Q: What chemical problem does this site pose for a binder?

A: The target, a DUF6894 domain-containing protein from Sphingomonas, presents strands and loops where acidic side chains lie beside nonpolar ones. A binder has to cover the greasy parts while leaving the charged and polar groups with water or new partners.

Q: The target sequence is: MPIYYFEIADANPAIPCVGENLPSLAAARCFALKYAGLLIRDQGEVFWGGEEWVMTVSDVNHLTMFTIMICSTDAPATLNLKMLI

The starting minibinder, of 92 residues, is: SIREDYEETQRRLSELLERARGNPEISALIQAFKAYDAQTMREIEELEEEVRRLGDSWEGRQKAKLLRMMKKAARKVWASHVNYAARLVANQ

The predicted pose of the binder on its target:
């Protein structure tokens, strides 16, 4: 089975690159979503403490196949309460 | 800067393209990489201009998040294009 590599670009603290043998690109896409979910579950404070996450997925040749971008956007309700009072 | 990284990527792909001139499949691939990366840089520059116009506004701060993600993704994709093209040229 081909190997695919999964990494979060420029994470601080760094998140180790994960390699996984998967039968197809379609399987790599599914794994990428599962892996992103595990990272959010287990390292959600890292997400909120740093810059937005970009997961890159590459093949055996280290050619980037696709990326997954994960971010949040704030609504105006998060404004400083001093400004509202 | 992202512009400097883009220009370095284009320079390296152009050098590899010259070395690949006897191989039309590799040449076509490198030209496709160059065109794709150029389009990505145009999209980044368009968003940079929009973020500048919005200034330190709420909307500007939210779009700056998208810009940061696009730059990170672009750098990874560009590096992968150069590295892959370099291996193809070396093995031709």
């Amino acid at each position: 089975m081909p190997i695919y590599y999964f990494e979060i670009a420029d994470a601080n603290p760094a998140i180790p690159c994960v390699g996984e043998n998967l039968p197809s690109l379609a399987a790599a896409r599914c794994f990428a979503l599962k892996y992103a979910g595990l990272l959010i579950r287990d390292q959600g404070e890292v997400f909120w403490g740093g810059e937005e996450w970009v997961m890159t997925v590459s093949d055996v040749n280290h050619l980037t196949m696709f990326t997954i971008m994960i971010c949040s956007t704030d609504a105006p309700a998060t404004l400083n309460l001093k400004m509202l009072i | 800067s992202i512009r400097e990284d883009y220009e370095e990527t284009q320079r390296r792909l152009s050098e590899l393209l010259e070395r690949a001139r006897g191989n039309p499949e590799i040449s076509a691939l490198i030209q496709a990489f160059k065109a794709y990366d150029a389009q990505t840089m145009r999209e980044i520059e368009e968003l940079e201009e929009e973020v500048r116009r919005l200034g330190d506004s709420w909307e500007g701060r939210q779009k700056a998040k998208l810009l940061r993600m696009m730059k990170k993704a672009a750098r990874k994709v560009w590096a992968s294009h150069v590295n892959y093209a370099a291996r193809l040229v070396a093995n031709q």

How do they meet?

A: All structures and binding outcomes here come from computation, not measurement. The binder lays helix 3 across the site. Each mutant is compared with the baseline, the best design so far, and every replacement is in the binder.

Q: What does Thr40Ser do in helix 2?

A: It is predicted to be tolerated, and the baseline stays. Neither side chain makes lasting contact with the target, so the lost methyl group seems to matter little.

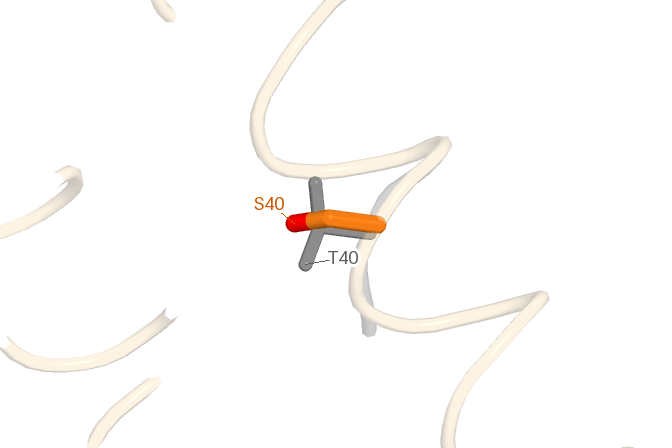
Thr40Ser, with the old side chain gray and the new one orange; target residues, blue in these close-ups, are too distant to appear here. Here and below, any dashes link polar atoms that lie close in one sampled model; some don't hold up in repeat predictions, and the text doesn't count them.

Q: And Trp58Asn with Met70Phe, in helix 3?

A: Predicted affinity is about the same, and neither is kept. Trp58 lies against target Asp74, Ala75, Pro76 and Leu79, whereas Asn58 only grazes Leu79. Hydrogen bonds from binder Trp58 and Gln62 to the Asp74 backbone disappear, and position 70 hardly reaches target Met69 either way. The tryptophan's contacts may be worth less than they appear.

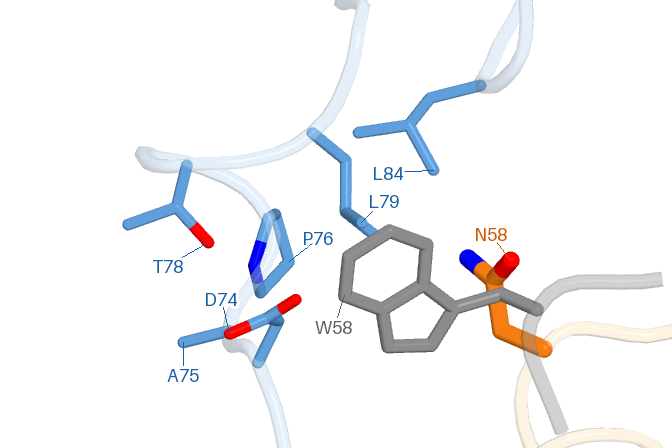
Trp58Asn beside target Asp74, Ala75, Pro76 and Leu79.

Q: What about Tyr84Trp, toward the end of helix 3?

A: The calculation disfavors it. Both rings rest against target Asn61 and Leu63, and binder Arg68 even gains a salt bridge to target Glu51, so the contacts do not explain the decline.

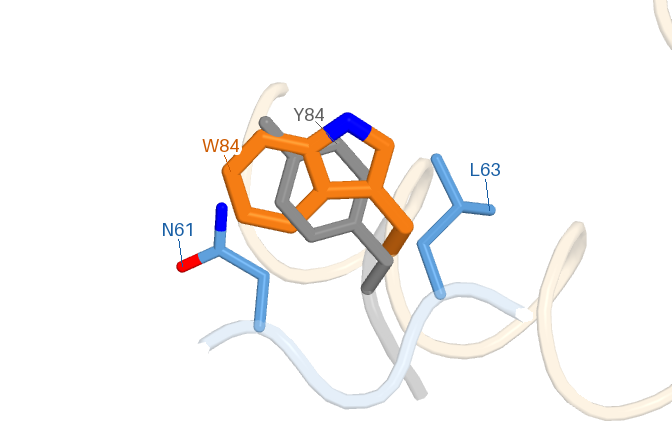
Tyr84Trp with target Asn61 and Leu63.

Q: How do Ala38Glu in helix 2 and Arg87Met in helix 3 fare together?

A: They are expected to leave affinity much as it is, and are not carried forward. Position 38 has no stable target partner. Met87 still touches target Asn61 but lacks arginine's hydrogen bond to its backbone, suggesting that this bond is dispensable.

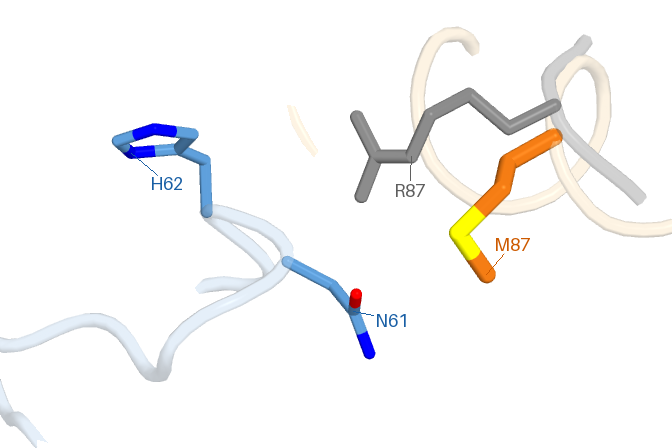
Arg87Met near target Asn61 and His62.

Q: What happens with Lys65Met and Ser80Thr, both in helix 3?

A: Predicted affinity decreases. Met65 adds packing against target Cys71 and Thr73 but, lacking an amino group, loses the hydrogen bond to the target's Ser72 backbone. The branched Thr80 keeps serine's bond to the backbone of target Thr64 but not to its side chain. Either loss could be responsible.

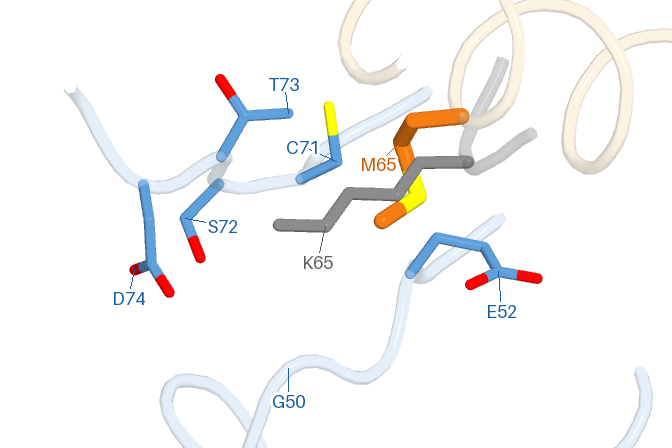
Lys65Met among target Glu52, Cys71, Ser72 and Thr73.

Q: And Met69Lys, a turn beyond position 65?

A: This is predicted to be damaging. Lysine touches the same target residues as methionine: Glu52, Val54, Met69 and Cys71. That patch is largely nonpolar, so placing a charge there is probably costly. Binder Lys65 also loses its hold on target Glu52 and Ser72.

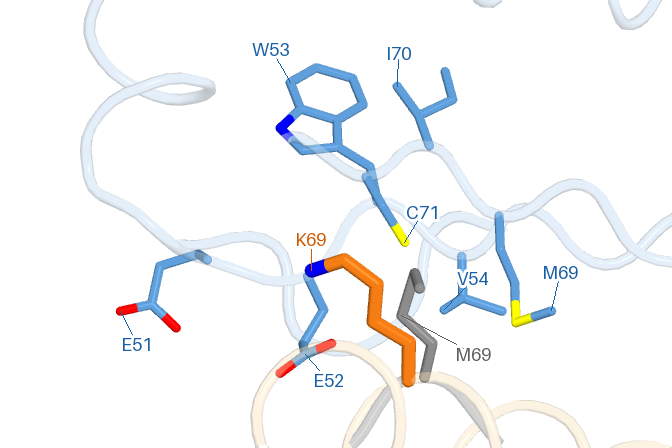
Binder Met69Lys facing target Glu52, Val54, Met69 and Cys71.

Q: What does Val77Ile do, midway along helix 3?

A: Predicted affinity increases, and this mutant becomes the baseline. Both residues sit against target Thr64. Isoleucine keeps valine's branching and adds a carbon, which may fill the space better, although no new partner appears. Binder Trp58 and Gln62 actually lose some target contacts.

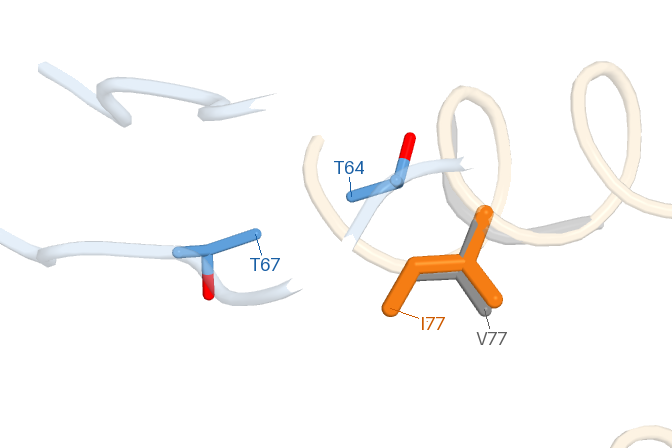
Val77Ile beside target Thr64 and Thr67.

Q: What about Trp58His with Arg87Gln, at opposite ends of that helix?

A: The pair is expected to reduce affinity. His58 keeps the hydrogen bond to the target's Asp74 backbone and adds packing on Asp74 and Leu79, but the shorter Gln87 scarcely reaches target Asn61. Binder Lys72 also loses its salt bridge to target Glu51. This mutant alone cannot assign the blame.

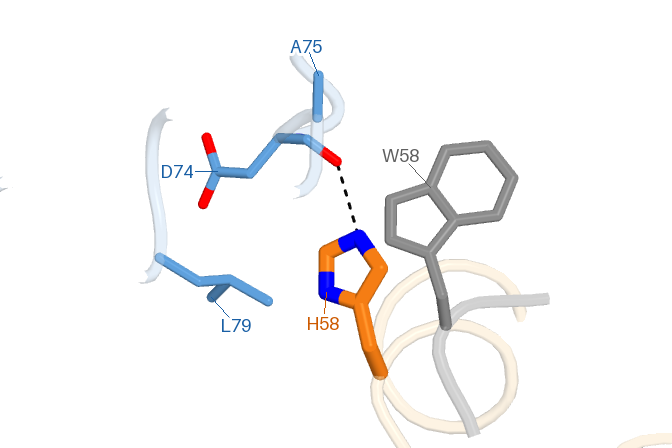
Trp58His with target Asp74, Ala75 and Leu79.

Q: How does Tyr84His fare?

A: It is disfavored by the calculation. Tyrosine spans target Asn61 and Leu63, while histidine reaches only Leu63. The smaller, more polar ring probably covers this loop less well.

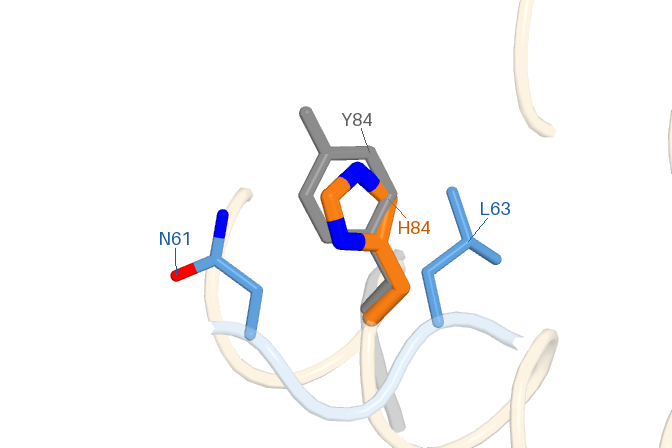
Tyr84His near target Asn61 and Leu63.

Q: And Tyr84Glu?

A: Predicted affinity decreases sharply. Glu84 retains target Leu63 but loses Asn61, although binder Asn83 gains a hydrogen bond to that residue's backbone. Salt bridges from binder Lys72 and Lys76 to target Glu51 and Glu7, respectively, also vanish. Trading a ring for a carboxylate probably both sacrifices packing and repels an acidic target.

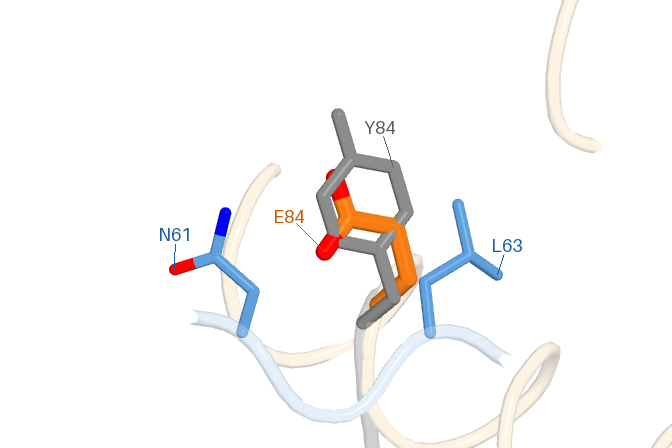
Tyr84Glu beside target Asn61 and Leu63.

Q: What does Gln62Val do, early in helix 3?

A: It is predicted to be advantageous and joins Val77Ile in the baseline. Glutamine leans on target Thr73, which valine only brushes. Binder Lys65 now settles against target Cys71 and Thr73 and forms a salt bridge with Glu52, while binder Trp58 loses its bond to target Asp74. The shorter side chain may help indirectly, by giving the lysine room.

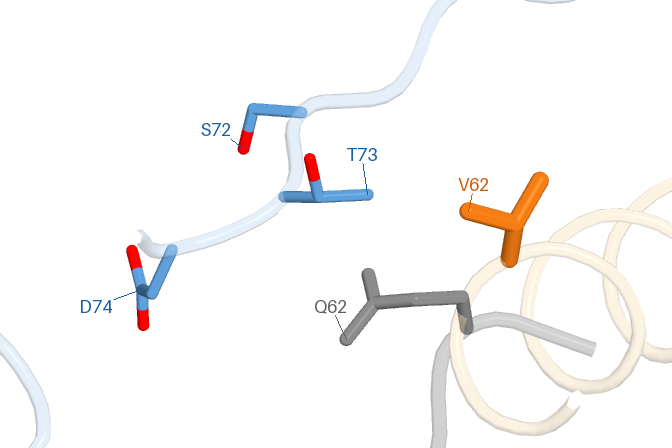
Gln62Val with target Ser72, Thr73 and Asp74.

Q: What about Trp58Tyr?

A: The calculation is essentially indifferent, so tryptophan stays. In this baseline Trp58 hydrogen-bonds to target Thr73, which tyrosine hardly meets. That bond apparently contributes little.

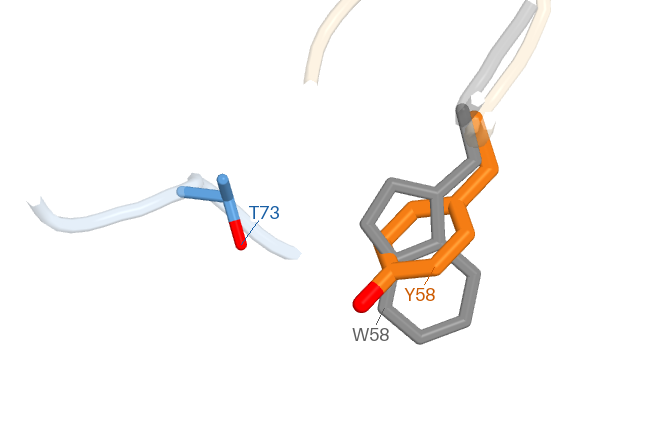
Trp58Tyr near target Thr73.

Q: And Arg68Glu with Ile77Leu, both in helix 3?

A: Together they are predicted to be severely damaging. Arg68 forms a salt bridge with target Glu52, whereas Glu68 makes only glancing contact and presumably repels it. Leu77 meets target Thr64 as isoleucine does. Charge reversal is the likelier cause, but leucine's different shape could contribute.

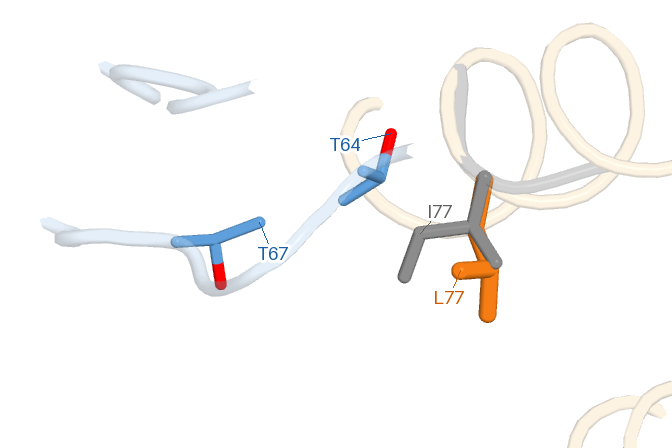
Ile77Leu beside target Thr64 and Thr67.

Q: How does Lys65Arg with Ser80Glu turn out?

A: This mutant is expected to reduce affinity. Arg65 preserves the salt bridge to target Glu52 and the bond to the Ser72 backbone, but loses packing against Ser72 and Thr73. Glu80 keeps its hydrogen bonds to target Thr64 and also reaches His62. Elsewhere polar contacts form, but binder Lys72 and Ala73 lose packing against target Val54 and Thr67. Either larger side chain might unsettle the helix's fit.

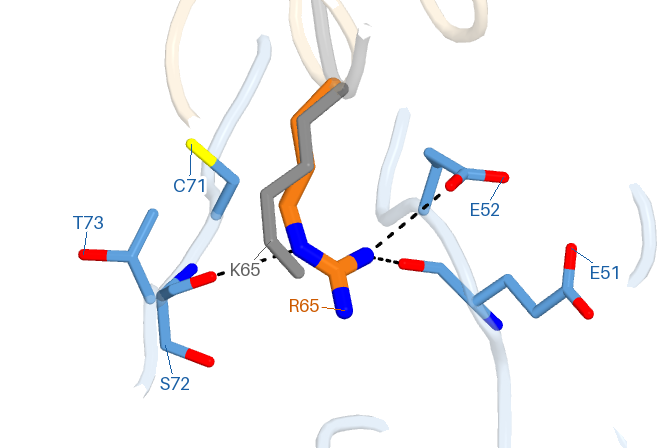
Lys65Arg among target Glu52, Cys71, Ser72 and Thr73.

Q: What does Arg87Gln do alone?

A: It is predicted to be tolerated, with no change of baseline. Glutamine keeps the hydrogen bond to the target's Asn61 backbone and gives up the packing there. This points toward Trp58His, or the combination, as the trouble in the earlier pair, although the baseline has since changed.

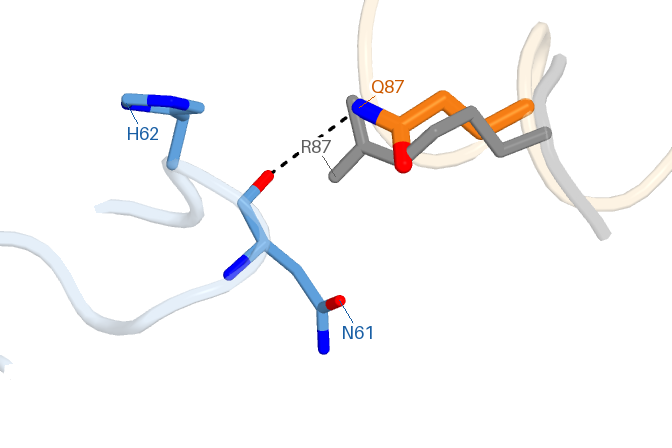
Arg87Gln with target Asn61 and His62.

Q: What about Tyr36Trp and Ile44Met, in helix 2?

A: The calculation favors the pair, and both enter the baseline. Neither position holds a contact with the target before or after, so the interface offers no explanation. Better packing within the binder is possible, and neither replacement can be credited separately.

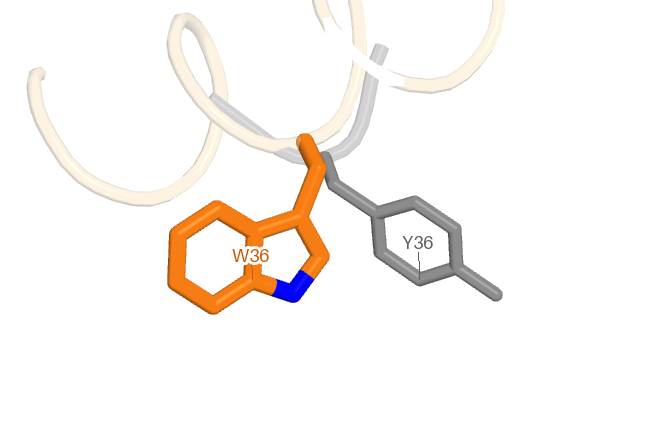
Tyr36Trp, with no target residue near enough to be shown.

Q: And Met70Ile with Ser80Met, in helix 3?

A: Predicted affinity decreases greatly. In the baseline, Met70 only skims target Met69, while Ser80 nestles against target Leu63 and Thr64 and hydrogen-bonds to the Thr64 backbone. The mutant cannot be placed reliably on the target, so its contacts are unknown. Swapping a small hydroxyl side chain for a long nonpolar one is a plausible cause, but Met70Ile cannot be excluded.

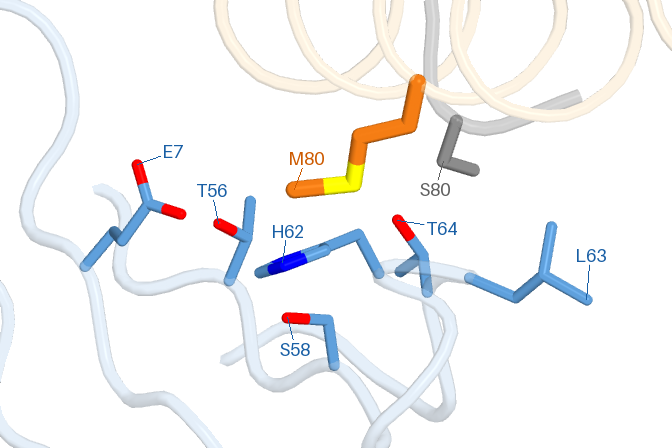
Ser80Met with target His62, Leu63 and Thr64.

Q: Which design is best overall?

A: The one carrying Tyr36Trp, Ile44Met, Gln62Val and Val77Ile. The calculation strongly favors it over the start, and its interface is predicted with confidence.

Its sequence is: SIREDYEETQRRLSELLERARGNPEISALIQAFKAWDAQTMREMEELEEEVRRLGDSWEGRVKAKLLRMMKKAARKIWASHVNYAARLVANQ

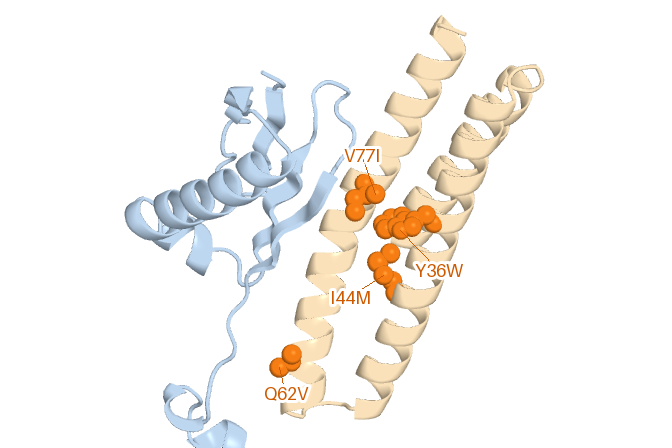
The final complex, with the target pale blue, the binder pale orange and side chains that differ from the start as orange spheres.

Q: So what does this target want from a binder?

A: The predictions favor a helix that offers positive side chains to the target's acids. In the final design, binder Lys65, Arg68 and Lys76 pair with target Glu51, Glu52 and Glu7, respectively, and binder Lys72 hydrogen-bonds to the Glu52 backbone. Among these charges, the binder does best with nonpolar methionine at 69, isoleucine rather than valine at 77, and tyrosine at 84 over the target's Asn61 and Leu63. Small, hydrogen-bonding serine looks preferable at 80, although its replacements all come paired with others. Valine at 62 and the helix 2 pair seem to help indirectly, while positions 58 and 87 allow some variation.

The predictions argue against lysine at 69 and against tryptophan, histidine or especially glutamate at 84. With less certainty, they also disfavor an acid at 68 and added bulk at 80.